# A nanobody against a Streptomyces MerR family protein

The target is a MerR family helix-turn-helix regulatory protein from Streptomyces sp. WMMB 322, possibly just one domain of it. The site is largely helical, with a hydrophobic patch bordered by polar and charged side chains.

Target sequence: MTPMELVEIGEAARRVGVATSALRSYQERSIVTPAARHGGRRIYGPRELQMPAFVQFMRHLGLSPEDTRAVLQDSGDRWRQTVNENRHRAE

Starting nanobody: QVQLQESGGGLVQAGGSLRLSCAASGTISSNNIMGWYRQAPGKEREFVAAITDDGFTLYADSVKGRFTISRDNAKNTVYLQMNSLKPEDTAVYYCAVLVTDIARGTSDLYWGQGTQVTVSS

Computed backbone of the complex, before any changes:
């Protein structure tokens, strides 16, 4: 198991393989939640970044929206499907 | 470059089991996700299961409770134990790995040639 390392959003985005703006979008959609806040800055560990990484896996595979939704539900995280469909904007 | 070799496919009766293996050759950074997707003739690709290098797993609803994904990081090998197989599981199963280059912030996807799984009723 890789030791936990807490990083700010820029490094977090690099670890997921996305632009920083994309990681902010994931956060707005509740796909990622920071591990903690330190000095007003949000920080992330490997555990927090695993779901964004799985979303990237699905996107690179070009899988259907139904398969993407199923992946978001896999860990019993029903809330992620609900967030995507009824929360802050039409998706 | 990463190359993937799949094995373990075949013909099996409904209710039976198969174990798929996929070994990745070459040097893979610790920041990767290995997994499986499948495709039956005339159908779209379907996600099956994936596992991170830290061991976090995700499964498609259609296989949850019947399939188990695991990996051996020392061998860079991912496994899919498939139990209680149904005719609907008939497909070509592909291994895939997404490798993220942390220094560049980029990801590259690799996949294998596929292995046929046929479940007869």
């Amino acid at each position: 198991m890789t030791p936990m390392e807490l990083v700010e959003i820029g490094e977090a985005a690099r670890r997921v393989g996305v632009a920083t703006s994309a990681l902010r979008s994931y956060q707005e959609r509740s796909i990622v939640t920071p591990a903690a806040r330190h000095g007003g800055r949000r920080i992330y560990g490997p555990r927090e970044l695993q779901m964004p990484a799985f979303v990237q896996f699905m996107r690179h595979l070009g899988l259907s929206p139904e398969d993407t939704r199923a992946v978001l539900q896999d860990s019993g995280d029903r809330w992620r499907q609900t967030v995507n469909e009824n929360r802050h904007r039409a998706e | 470059q990463v190359q993937l070799q799949e094995s373990g496919g075949g013909l099996v009766q409904a209710g039976g089991s198969l174990r798929l293996s996929c070994a990745a050759s070459g040097t893979i950074s610790s920041n990767n996700i290995m997994g499986w997707y499948r495709q039956a003739p005339g159908k779209e690709r379907e996600f099956v299961a994936a596992i991170t290098d830290d061991g976090f797993t995700l499964y498609a609803d259609s296989v949850k409770g019947r399939f188990t994904i695991s990996r051996d990081n020392a061998k860079n090998t991912v496994y899919l134990q498939m139990n209680s197989l149904k005719p609907e599981d008939t497909a070509v199963y592909y291994c895939a790995v997404l490798v993220t280059d942390i220094a560049r912030g980029t990801s590259d996807l690799y996949w294998g040639q596929g292995t046929q799984v046929t479940v007869s009723s």

All structures and binding changes described here are a model's predictions, not observations. Numbering runs sequentially along each chain and follows no antibody scheme. Every mutation is in the binder, and each mutant is compared with the parent sequence, the best design up to that point.

## CDR2 and the surface around target Gln50

The first mutant combines I33V, D54L and I102P. Binder Ile33 rests on target Ala53 and Phe57, Asp54 grazes target Met1 and Pro46, and Ile102 lies against target Arg15. Predicted binding is stronger, and this becomes the parent sequence. Val33 adds target Phe54, Leu54 packs against target Pro46 and Gln50, and Pro102 only brushes target Arg14. Binder Thr52 also gains a hydrogen bond to Gln50. Leucine's nonpolar contact may help, though no mutation is isolated.

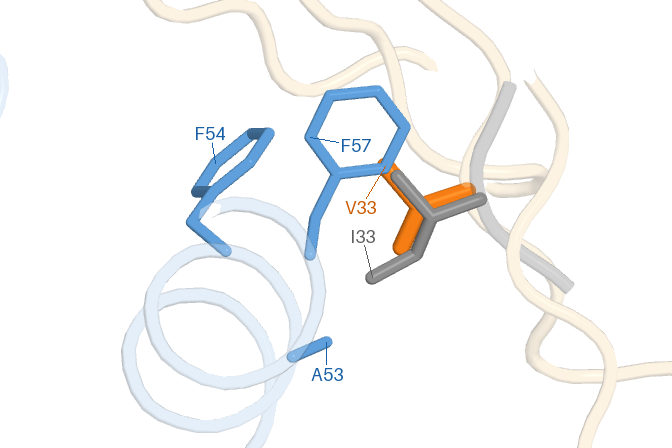
I33V beside target Ala53, Phe54 and Phe57, with the old side chain gray, the new one orange and target residues blue. In every panel, a dashed line is a polar contact in that particular model; a bond that most other predictions lack is treated as absent in the text.

Next come D53S and L58P. Binder Asp53 has no stable contact, while Leu58 touches target Phe54, Met58, Val71 and Leu72. The mutant is expected to be a stronger binder, and both mutations are carried forward. Ser53 hydrogen-bonds to target Gln50 through side chain and backbone, and the backbone of binder Leu54 joins in. Pro58 keeps only Phe54, so the gain may come from these bonds or a stiffer loop.

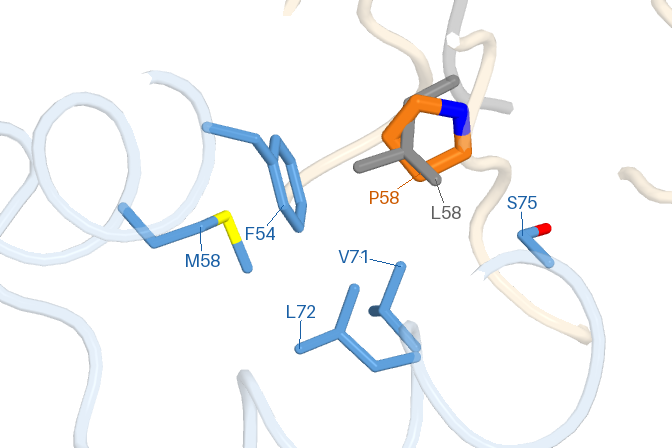
L58P with target Phe54, Met58, Val71, Leu72 and Ser75.

S53N and L54D replace the binder serine bonded to target Gln50 and the leucine lying on target Pro46, Arg47 and Gln50. Predicted binding is reduced. The backbone bonds survive, but Asn53 makes no side-chain bond and Asp54 loses Pro46 and Arg47. Either loss could be responsible.

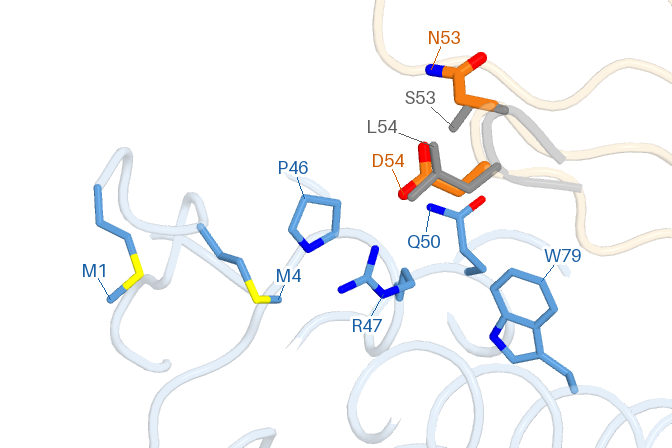
S53N and L54D near target Pro46, Arg47 and Gln50.

## Around target Phe54 and Phe57

G35Y, S53T and A96Y are tried together. Binder Gly35 skims target Phe57, Ala96 packs against it, and Ser53 bonds to target Gln50. By the model, this mutant is far less likely to bind. It cannot be placed reliably, perhaps because the tyrosines crowd the space Phe57 occupies.

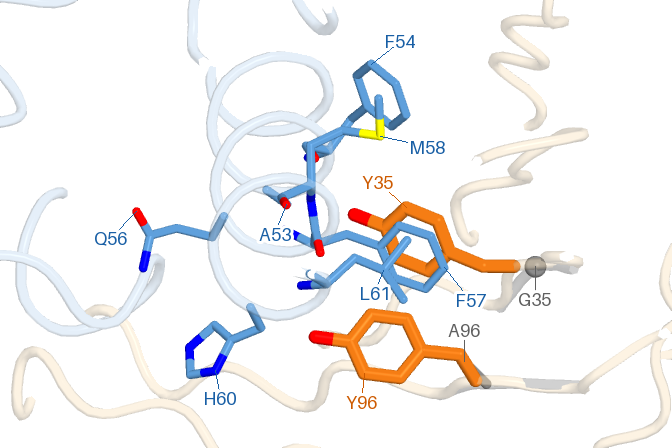
G35Y and A96Y laid onto the parent's pose, near target Phe54, Phe57 and Leu61.

G35S adds a small side chain beside target Phe57, while L109M replaces a binder leucine touching target Phe57, His60 and Leu61. Predicted binding is much weaker, with no dependable pose. Even serine may be too large here, although the methionine could also be responsible.

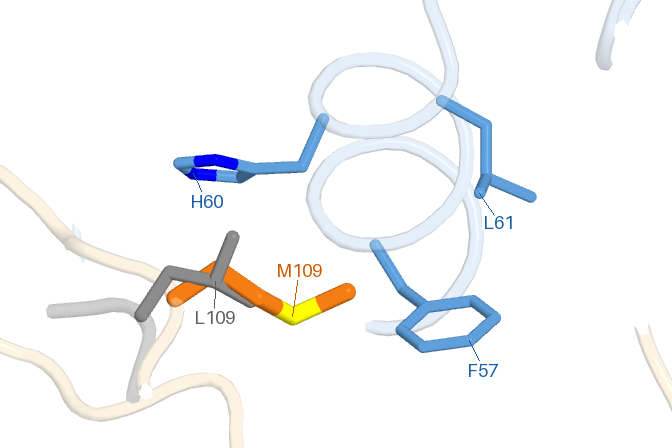
L109M with target Phe57, His60 and Leu61.

P58L and P102V remove the binder prolines that meet target Phe54 and target Arg14 and Arg15, respectively. The result is expected to be a weaker binder. Leu58 regains target Met58 and Val71, but binder Ser53 loses its bonds to target Gln50, and Val102 lacks the proline's backbone bond to Arg14. Extra packing apparently fails to offset the lost bonds.

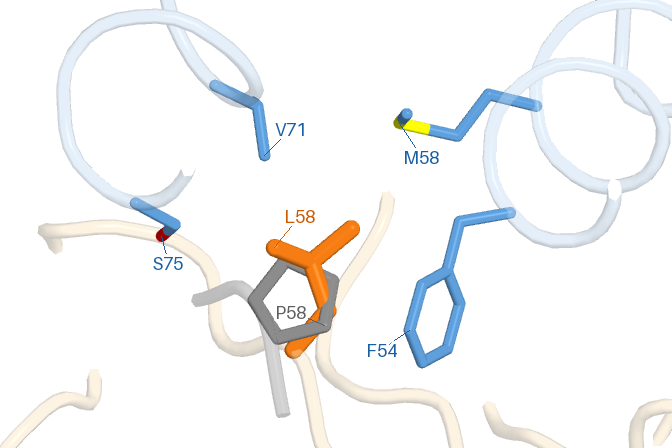
P58L with target Phe54, Met58, Val71 and Ser75.

N31L and P58V alter binder Asn31, which bonds to the backbone of target Arg15, and Pro58, on target Phe54. Predicted binding is essentially unchanged, so the parent sequence stays. Leu31 settles against target Val16, Leu49, Gln50 and Ala53, and Val58 touches target Phe54 and Trp79. New packing may balance the lost hydrogen bonding.

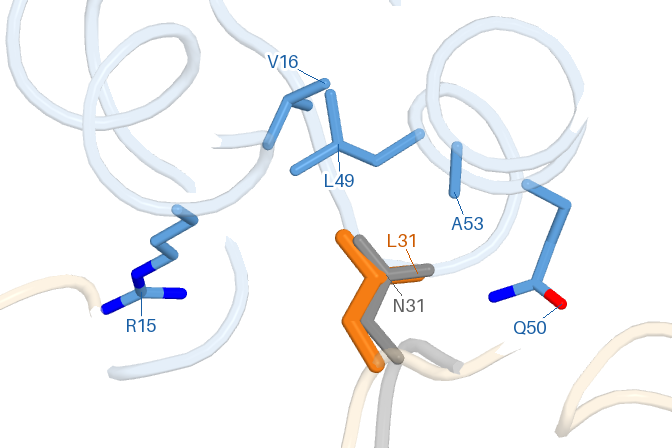
N31L among target Arg15, Val16, Leu49, Gln50 and Ala53.

F56Y is paired with D108S. Binder Phe56 spreads across target Gln50, Met51, Phe54, Leu72, Ser75, Gly76 and Trp79, whereas Asp108 hardly reaches target His60. The mutant is about as likely to bind, by the model, and is not kept. Tyr56 retains only Met51, and binder Lys64 loses its salt bridge to target Asp74, while binder Ser107 gains a bond to target Gln56. The contacts do not explain why the losses cost so little.

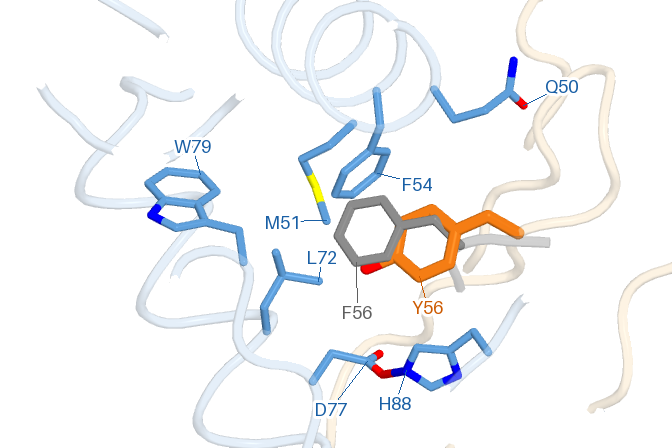
F56Y with target Gln50, Met51, Phe54, Leu72 and Trp79.

G35T and A50S put hydroxyls at binder Gly35, next to target Phe57, and Ala50, against target Phe54 and Phe57. Predicted binding is sharply reduced, and the model settles on no convincing complex. Crowding, or burying polar groups against aromatic rings, could be the cause.

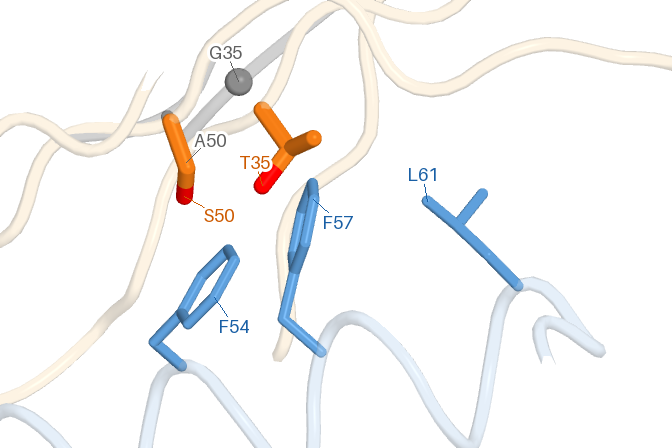
G35T and A50S laid onto the parent's pose, with target Phe54, Phe57 and Leu61.

P58S and A96K change the binder proline on target Phe54 and the alanine on target Phe57. Here predicted binding is weaker. Ser58 bonds to target Ser75 and Lys96 touches target Phe57 and Leu61, but binder Phe47 leaves Phe57 and binder Arg45 loses its bond to the Leu61 backbone. A long, charged side chain probably suits this hydrophobic spot poorly.

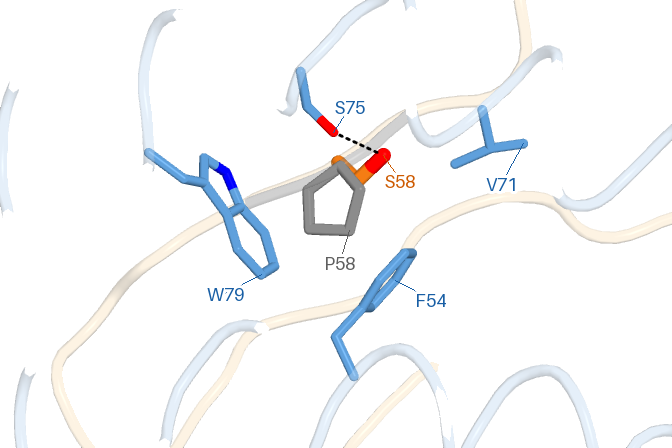
P58S with target Phe54, Val71, Ser75 and Trp79.

G35M and L98S affect the binder glycine beside target Phe57 and the leucine covering target Gln56, Phe57 and His60. This mutant is expected to be a far weaker binder, and its placement is uncertain. Serine would give up hydrophobic cover, and methionine may not fit where glycine sits.

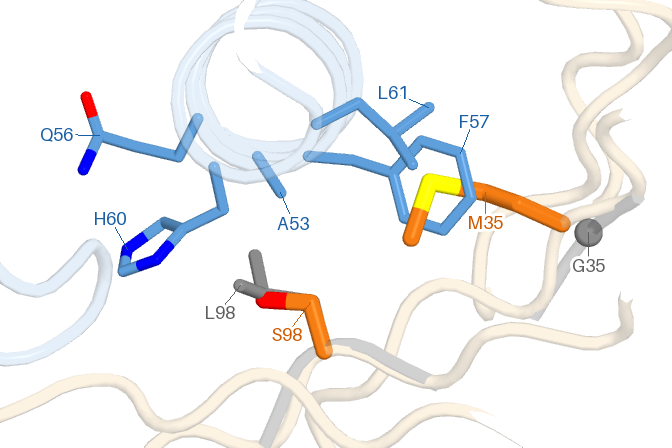
G35M and L98S laid onto the parent's pose, near target Gln56, Phe57 and His60.

## CDR3 and the edges of the site

V33F and G105W enlarge binder Val33, on target Ala53 and Phe57, and Gly105, which brushes target Arg14, Gly17 and Val18. The model makes this mutant less likely to bind. Phe33 adds target Gln50 and Phe54, and Trp105 reaches a patch including target Val7, Ala12 and Pro46. However, the pose shifts and binder Phe47 loses target Phe54 and Phe57, suggesting that the bulk disturbs the central fit.

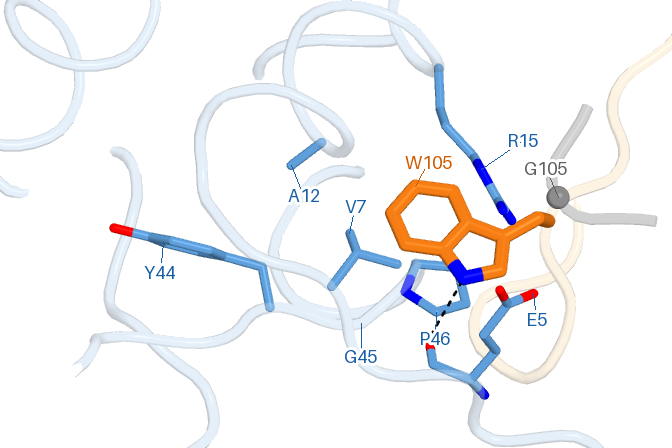
G105W near target Val7, Ala12, Arg15 and Pro46, with the old binder laid onto the new pose.

S107Q and D108K replace binder Ser107, hydrogen-bonded to target His60, and Asp108, only lightly touching it. Predicted binding is improved, making this the parent sequence. Gln107 bonds to target Gln56, His60 and the Val16 backbone, while Lys108 finds no lasting partner. Glutamine's longer reach is the likelier explanation, but a charge effect remains possible.

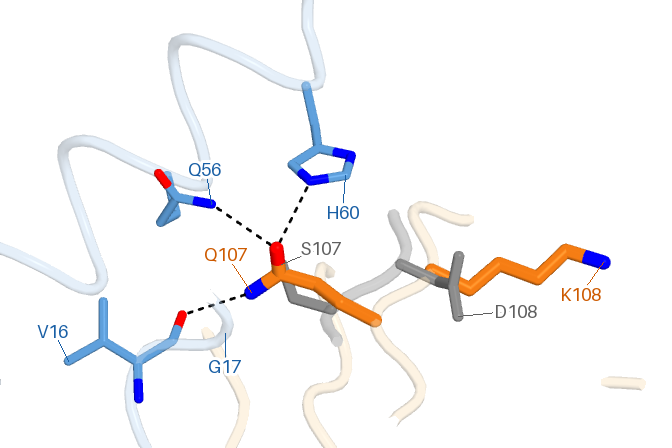
S107Q and D108K with target Val16, Gly17, Gln56 and His60.

## Target Pro46 and the surrounding loop contacts

L54V shortens the binder leucine on target Pro46, Arg47 and Gln50, and V97P replaces a valine that grazes target Phe57. Predicted binding is far weaker. Val54 touches only Gln50, without the backbone bond, and Pro97 makes no steady contact. Valine may be too short, and proline may distort the base of CDR3.

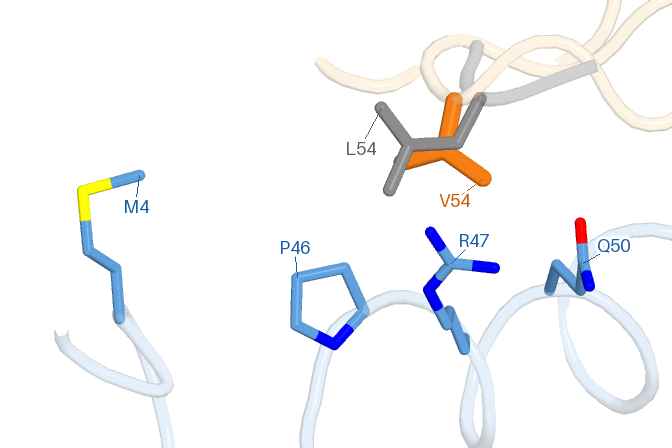
L54V with target Met4, Pro46, Arg47 and Gln50.

V33I, L54D and P58L restore starting residues at binder Val33 (on target Ala53 and Phe57), Leu54 (on target Pro46, Arg47 and Gln50) and Pro58 (on target Phe54). The mutant is much less likely to bind, by the model. Ile33 and Leu58 keep those partners, but Asp54 scarcely meets Pro46, and binder Ser53 loses its backbone bond to Gln50. A loosened hold by CDR2 is the probable reason.

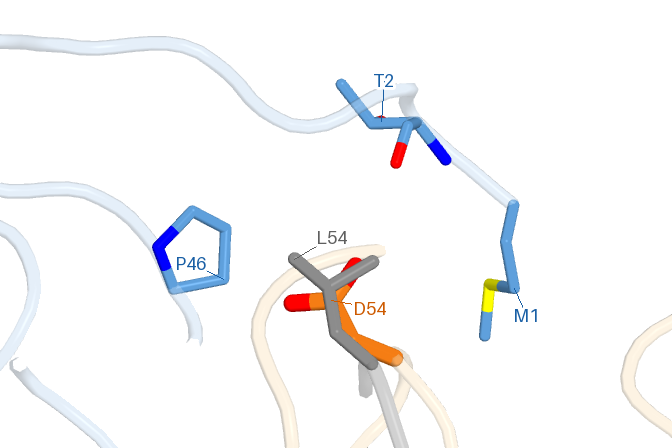
L54D near target Met1, Thr2 and Pro46, with the old binder laid onto the new pose.

L54F, T100D and Q107Y change binder Leu54, against target Pro46, Arg47 and Gln50; Thr100, skimming target Arg14 to Gly17; and Gln107, bonded to target Val16, Gln56 and His60. Predicted binding is greatly reduced, and no trustworthy pose emerges. The rings may fit poorly and tyrosine is unlikely to reproduce glutamine's bonds, but the causes cannot be separated.

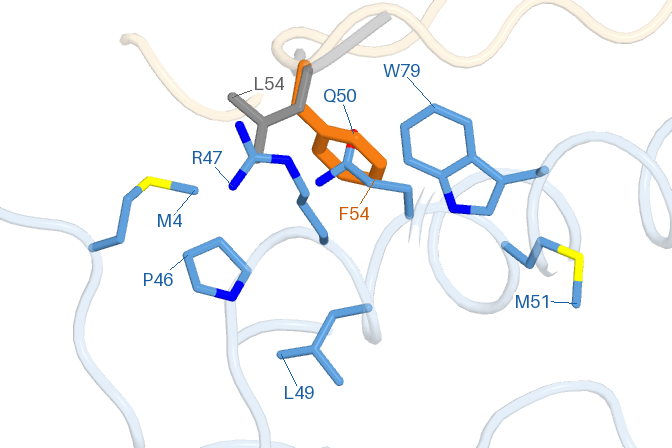
L54F laid onto the parent's pose, near target Pro46, Arg47 and Gln50.

## The resulting interface

The best design carries I33V, D53S, D54L, L58P, I102P, S107Q and D108K. Its predicted binding is far stronger than the starting nanobody's, and its interface is modelled with confidence.

Final sequence: QVQLQESGGGLVQAGGSLRLSCAASGTISSNNVMGWYRQAPGKEREFVAAITSLGFTPYADSVKGRFTISRDNAKNTVYLQMNSLKPEDTAVYYCAVLVTDPARGTQKLYWGQGTQVTVSS

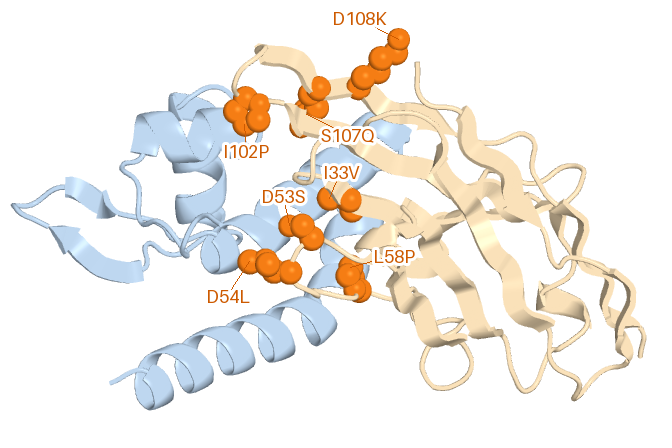
The whole final complex, with the target pale blue, the binder pale orange and side chains that differ from the start as orange spheres.

The predictions favor hydrophobic cover over target Phe54, Phe57 and Leu61, supplied by binder Tyr37, Phe47, Leu98 and Leu109 alongside the small Val33, Ala50 and Ala96. Around this center, they favor a small hydrogen-bonding residue at binder position 53 for target Gln50, leucine at 54 for target Pro46 and Arg47, and glutamine at 107 for target Val16, Gln56 and His60. Prolines suit binder positions 58 and 102, while 31, 56 and 108 appear more tolerant.

The predictions argue against replacing binder Gly35 or Leu54, placing polar or charged groups against target Phe57, and adding bulk that shifts the pose. These cautions all rest on combined mutations, with the most consistent pattern at Gly35, where every replacement tried accompanies a large predicted loss of binding.